# Fitting a minibinder to an Xcc1710-like domain

A glutamate on one helix of an Xcc1710-like domain-containing protein from Pseudomonadota offers a binder something to grip with its backbone. Around it lie small hydrophobic side chains, arginines and a stretch of strands. Here a 64-residue minibinder is mutated against that site. Every structure and binding outcome below comes from computational prediction, not measurement.

Target sequence: MQIRLDMPSGQNVIRSYARGQVTINREIYRTSVLVSPERIVADWPPQSFVALAPAHFEPVAALAPEIVLIGTGARLRFPPPGLVEPLARAGIGFEIMDTGAACRTYNVLMAEGRRVVAALLMIEGEAD

Starting binder: ESRRALGERLSREADKIIARAKSGEEVFEEARRLLKANGQSFATLLRDGHSELHQKIVDAIDAQ

The two are predicted to dock like this:
Amino acid sequence: MQIRLDMPSGQNVIRSYARGQVTINREIYRTSVLVSPERIVADWPPQSFVALAPAHFEPVAALAPEIVLIGTGARLRFPPPGLVEPLARAGIGFEIMDTGAACRTYNVLMAEGRRVVAALLMIEGEAD
Amino acid sequence: ESRRALGERLSREADKIIARAKSGEEVFEEARRLLKANGQSFATLLRDGHSELHQKIVDAIDAQ
């Protein structure tokens, strides 16, 4: 689960991901996290997909990204209507994908110079 | 050129890049150049209905 795209940028880079963890720069995060090129917001409150609520996307919108990647865990899960209303209200685009895809896509968009936020739930497994 | 035809052509060109590239960095840079020459970017692929092409390139970057 190592990510091969490693371009020097002075910005936050997701180095690897695995069940229950994501490594950003040289630090391991084991709880839900928001990652942007300039900021890491540790301890993002929802720890599972079913715990997601619209209020959790207010701090995401506050980072003022042009695009949000929502990593829903080990697999893609479709949020109910209205879950991302704070993003829609702010005119912020978003994409839903599994957390691994979100990590890989974040690095590519960051390397392209985009203002991206990855809102990551940890990859759950059999130890869920 | 229609949006579908563009996506198909870019997909074929991306296949050539993936086949010849020697590293994930080379896939990224060559694909970025291809997209830019066609008025596209990784972000527009993701948002404008070319998500399969986007995912193919991202997966190839990490496979190298």

That glutamate is target Glu112, which hydrogen-bonds to the backbone of binder Phe42 and Ala43 in helix 3. Binder helix 2 rests Phe28 on target Leu5 and Ala111, while helix 4 forms salt bridges to target Arg104. Each trial mutates the running best, initially this starting binder.

## Trial 1: E25Y, A43R, H54N

Together, E25Y, A43R and H54N are predicted to impair binding. The binder docks differently: its Arg43 lies against target Phe78 and Ile96, Tyr25 takes over the contacts with target Glu112 and Arg114, and position 54 leaves target Thr105. The starting binder stays.

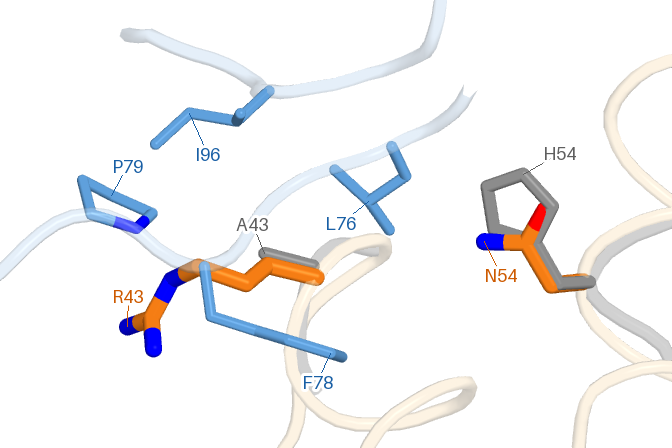
A43R and H54N near target Phe78 and Ile96, with the old binder laid onto the new pose (old side chains gray, new orange, target blue). Dashes in these pictures mark polar contacts in a single prediction; the text goes by what most predictions agree on, which may be fewer bonds.

## Trial 2: F28P, S41K, D59N

F28P, S41K and D59N are predicted to impair binding severely and are dropped. No reliable complex emerges. Proline may disturb helix 2, while the other mutations replace side chains that bonded to target Arg114 and Arg104.

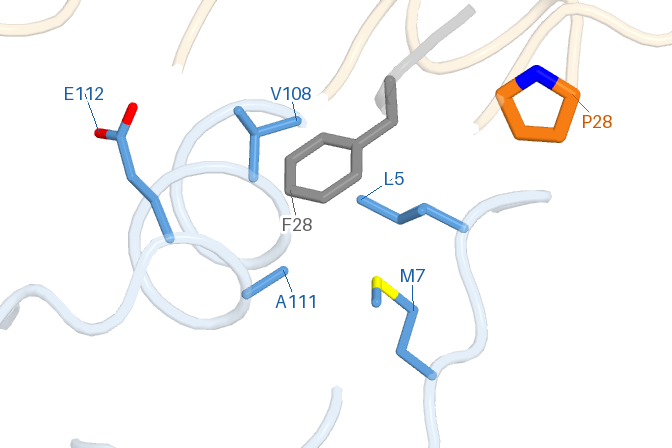
F28P near target Leu5 and Ala111, with the variant laid onto the earlier pose.

## Trial 3: A43Y

A43Y is predicted to improve binding and becomes the running best. Binder Tyr43 keeps alanine's backbone bond to target Glu112 and its contact with Arg114, and now reaches target Ile67. The ring plausibly covers surface that a methyl group cannot, outweighing a lost hydrogen bond between binder Asp62 and the backbone of target Arg4.

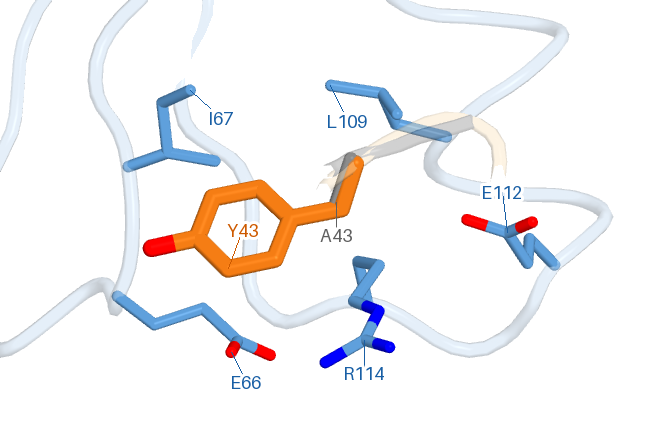
A43Y with target Ile67, Glu112 and Arg114.

## Trial 4: R47Q, D59E, D62G

Combining R47Q, D59E and D62G is predicted to impair binding greatly, so the running best stands. The binder shifts, and none of the new residues holds a lasting contact. Positions 59 and 62 both let go of target Arg104, even though glutamate preserves the charge at 59.

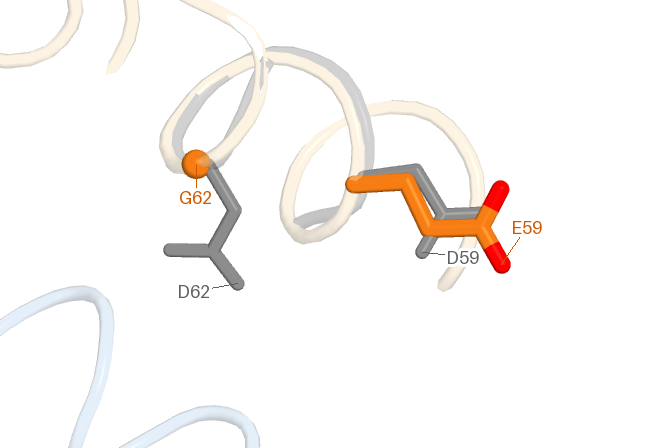
D62G and D59E, with the old binder laid onto the new pose and no target residue near enough to draw.

## Trial 5: R32L, Y43I, D62E

R32L, Y43I and D62E are predicted to impair binding sharply and are discarded. The binder cannot be placed with confidence. Losing the ring over target Ile67 may matter, as may losing binder Arg32, which hydrogen-bonded to the backbone of target Glu112.

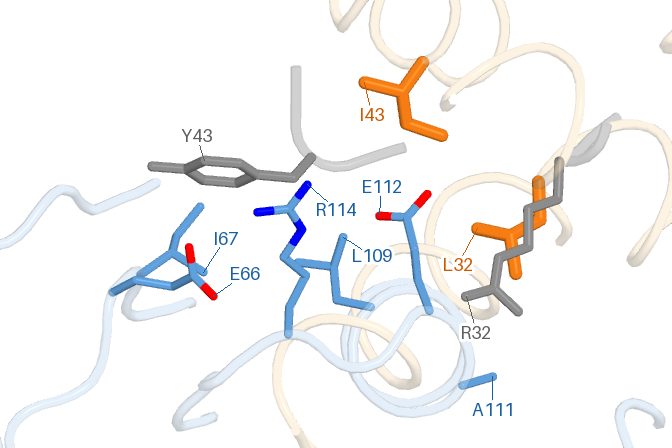
Y43I and R32L near target Ile67 and Glu112, with the variant laid onto the earlier pose.

## Trial 6: F42W, Y43F, H54R

With F42W, Y43F and H54R, predicted binding is badly impaired, and nothing carries forward. The complex is too uncertain for its contacts to be read. Extra bulk beside target Val108, the missing tyrosine hydroxyl and a charge near target Thr105 are all possible causes.

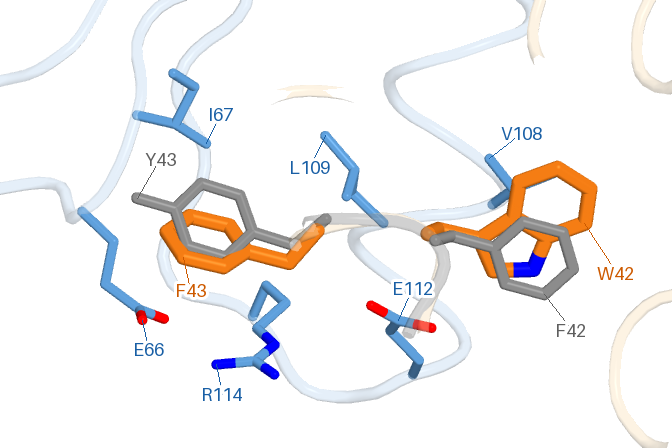
Y43F and F42W with target Ile67, Val108 and Glu112.

## Trial 7: H54F, Q55M, D62Y

The helix 4 mutations H54F, Q55M and D62Y are predicted to improve binding, and all join the running best. Binder Tyr62 keeps aspartate's contact with target Arg104 and adds target Ile3. Binder Phe54 sits on target Thr105 as histidine did, and Met55 only grazes that threonine. A ring suits both isoleucine and the aliphatic stem of arginine, though this trial cannot credit Tyr62 alone.

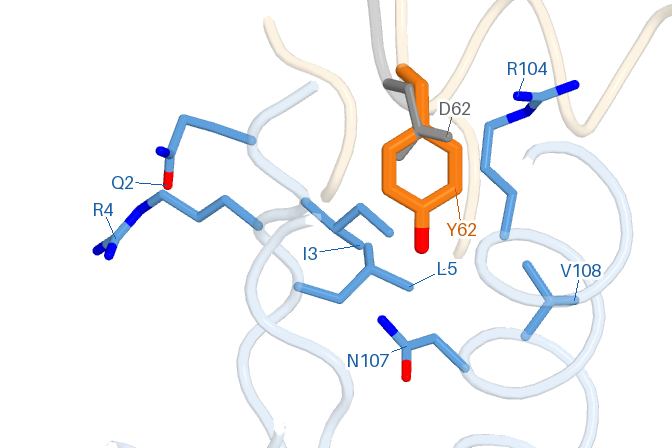
D62Y with target Ile3 and Arg104.

## Trial 8: R32L, F42W, Y62V

R32L, F42W and Y62V are predicted to impair binding heavily and are set aside. Binder Trp42 retains phenylalanine's contacts, but Val62 no longer reaches target Ile3. Binder Phe28 also leaves target Ala111, and binder Ser41 loses its bond to target Arg114, suggesting a wider loosening.

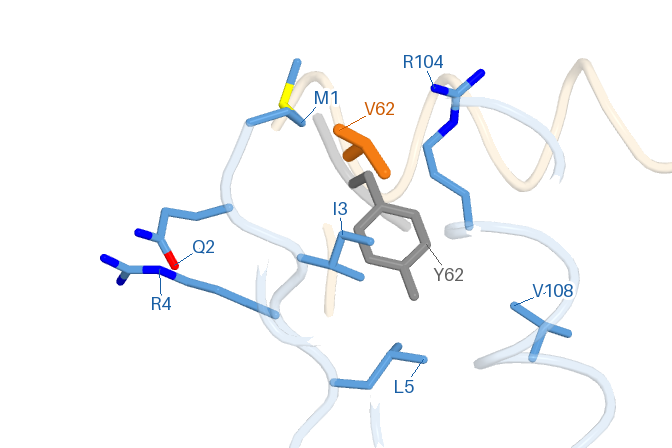
Y62V with target Ile3 and Arg104.

## Trial 9: G24S, F42P, M55E

G24S, F42P and M55E leave predicted binding about the same, so the running best holds. Binder Pro42 still touches target Val108 and Glu112, but has no amide hydrogen for the backbone bond. That bond appears dispensable in this combination. Binder positions 24 and 55 remain peripheral.

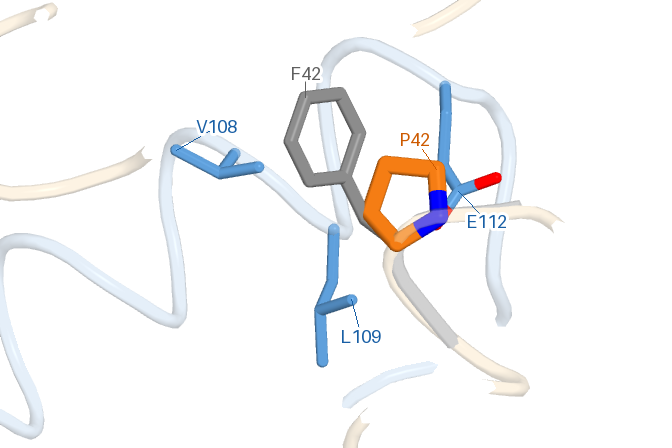
F42P with target Val108, Leu109 and Glu112.

## Trial 10: E30A

E30A is predicted to make little difference to binding and is not kept. Neither glutamate nor alanine at this helix 2 position steadily contacts the target, which fits the outcome.

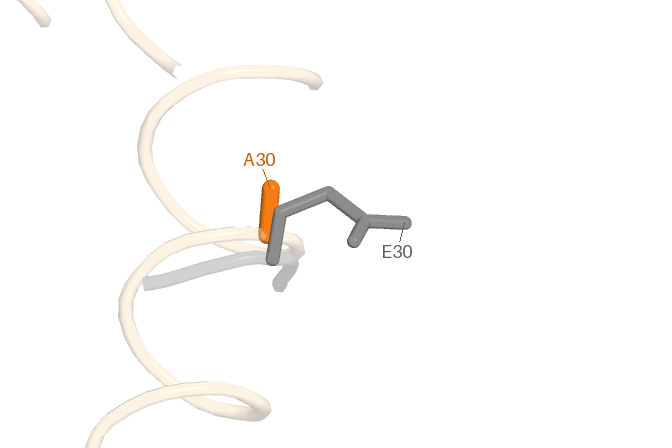
E30A, with no target residue near enough to draw.

## Trial 11: S41L, F42Y, Y43E

The neighboring mutations S41L, F42Y and Y43E are predicted to impair binding severely and are rejected. No dependable pose results. Leucine lacks the hydroxyl that bonded to target Arg114, and binder Glu43 might be repelled by target Glu66 and Glu112.

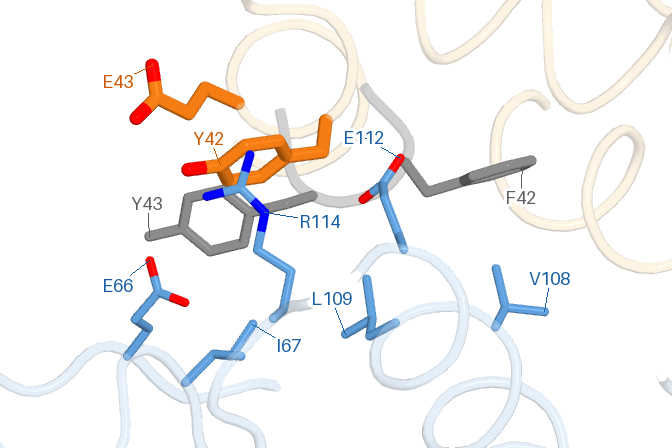
F42Y and Y43E near target Glu66, Glu112 and Arg114, with the variant laid onto the earlier pose.

## Trial 12: E25K, R32W, F42L

E25K, R32W and F42L are predicted to impair binding, leaving the running best in place. The contacts do not explain why. Binder Lys25 removes a like-charge pairing with target Asp6, binder Trp32 lies against target Glu112, and the smaller Leu42 keeps phenylalanine's partners.

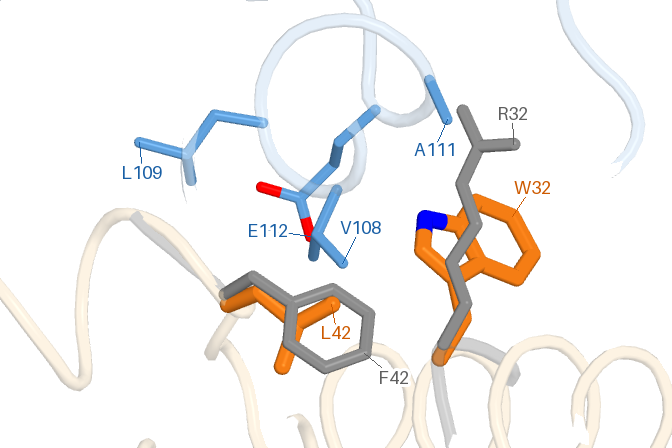
F42L and R32W with target Val108, Ala111 and Glu112.

## Trial 13: Y43H

After Y43H, predicted binding is essentially unchanged, and tyrosine stays. Histidine likewise covers target Ile67 and Arg114 and keeps the backbone bond to target Glu112. Either polar ring seems to serve here.

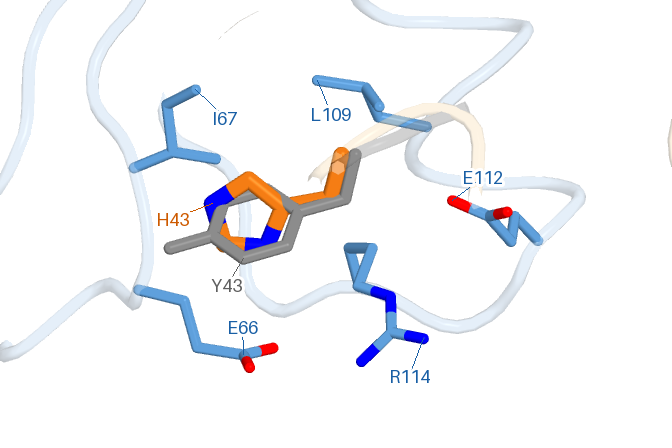
Y43H with target Ile67, Glu112 and Arg114.

## Trial 14: E25D, F42H, S51A

E25D, F42H and S51A are predicted to improve binding, giving a new running best. Binder Glu25 sat near the like charge of target Asp6, whereas the shorter Asp25 bonds to that residue's backbone and touches target Leu5. Binder His42 keeps phenylalanine's contacts and adds a side-chain hydrogen bond to target Glu112. Binder Ala51 stays off the interface.

Nearby, binder Tyr43, Leu46 and Arg47 gain contacts with target Glu66, Glu95 and Ile67, respectively. Better polar pairing is a plausible cause, but no mutation is isolated.

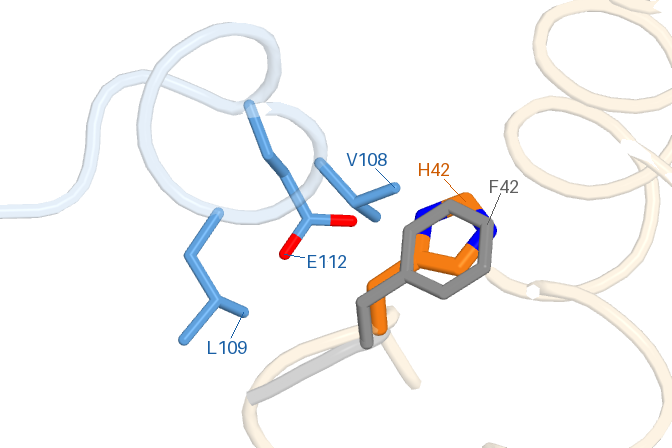
F42H with target Val108, Leu109 and Glu112.

## Trial 15: D25N, F28Y, M55G

D25N, F28Y and M55G are predicted to impair binding and go no further. Binder Asn25 gains a hydrogen bond to target Asp6 but leaves target Leu5, and binder position 28 loses target Ala111. The reduced packing may be responsible, or glycine may destabilize helix 4.

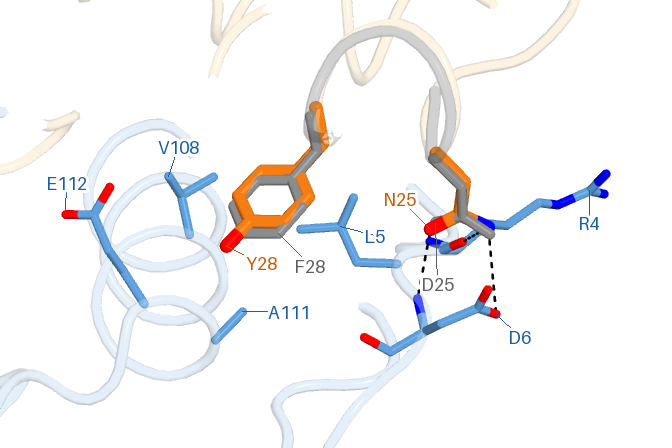
F28Y and D25N with target Leu5, Asp6 and Ala111.

## Trial 16: F28L, F54Y, Q64M

Introducing F28L, F54Y and Q64M is predicted to impair binding greatly, and the running best remains. Binder Phe28 spanned target Leu5, Val108 and Ala111, but leucine reaches only Leu5. Helix 3 sheds contacts too, and a new hydrogen bond from binder Tyr54 to target Thr105 apparently cannot compensate.

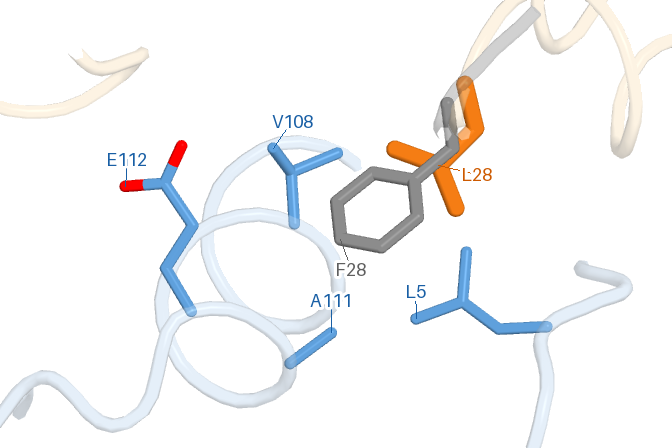
F28L with target Leu5, Val108 and Ala111.

## Trial 17: H42Q, L46Y, Y62F

H42Q, L46Y and Y62F are predicted to impair binding strongly and are not adopted. Binder Tyr46 and Phe62 both touch more of the target than their predecessors. However, position 42 loses its side-chain bond to target Glu112, and binder Arg47 comes off target Ile67 and Gly93, perhaps displaced by Tyr46. Added contacts can come at a neighbor's expense.

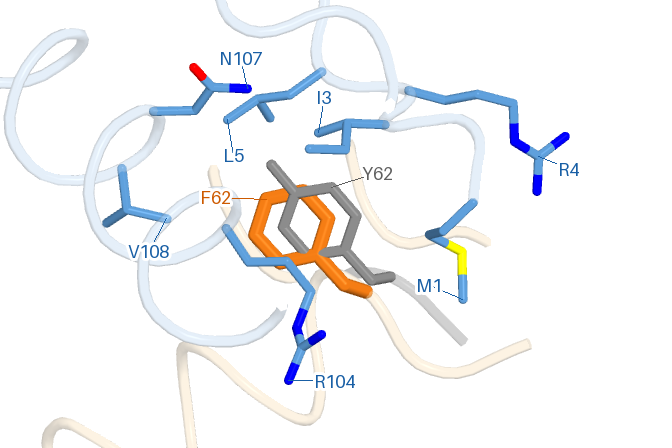
Y62F with target Ile3, Leu5, Arg104 and Val108.

## Trial 18: R47W

On its own, R47W is predicted to impair binding severely, so arginine stays. Tryptophan still lies against target Ile67 and Gly93, but forfeits the salt bridge to target Glu95 and the hydrogen bond to the backbone of target Phe94. Packing alone seems unable to replace these polar interactions.

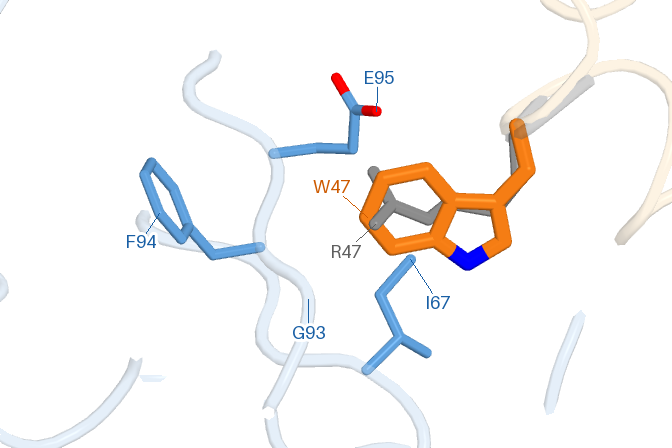
R47W with target Ile67, Gly93, Phe94 and Glu95.

## What this target wants

The overall best design comes from trial 14. It carries E25D, F42H, A43Y, S51A, H54F, Q55M and D62Y, and is predicted to bind far better than the start.

Final binder: ESRRALGERLSREADKIIARAKSGDEVFEEARRLLKANGQSHYTLLRDGHAELFMKIVDAIYAQ

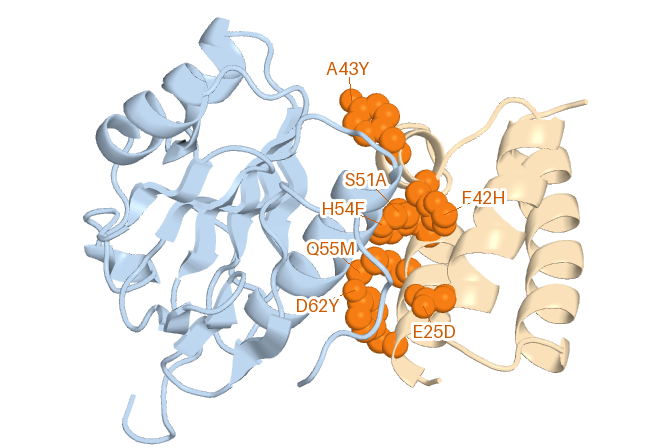
The final complex, with the target pale blue, the binder pale orange and side chains that differ from the start as orange spheres.

The clearest preferences, drawn from single mutations, lie in binder helix 3. The predictions favor tyrosine or histidine at 43, covering target Ile67 and Arg114 while the backbone holds target Glu112. At 47 they favor arginine, paired with target Glu95 and the Phe94 backbone.

The other preferences come from combined mutations and are less certain. They include histidine at 42 beside target Glu112, serine at 41 for target Arg114, and aspartate at 25 against the backbone of target Asp6. Aromatic rings complete the interface: binder Phe28 across target Leu5, Val108 and Ala111, binder Phe54 on target Thr105, and binder Tyr62 on target Ile3 and Arg104.

The predictions argue against trading the charge at binder position 47 for aromatic bulk. More tentatively, they discourage removing the rings at 28, 43 or 62 and crowding Arg47 with a larger residue at 46.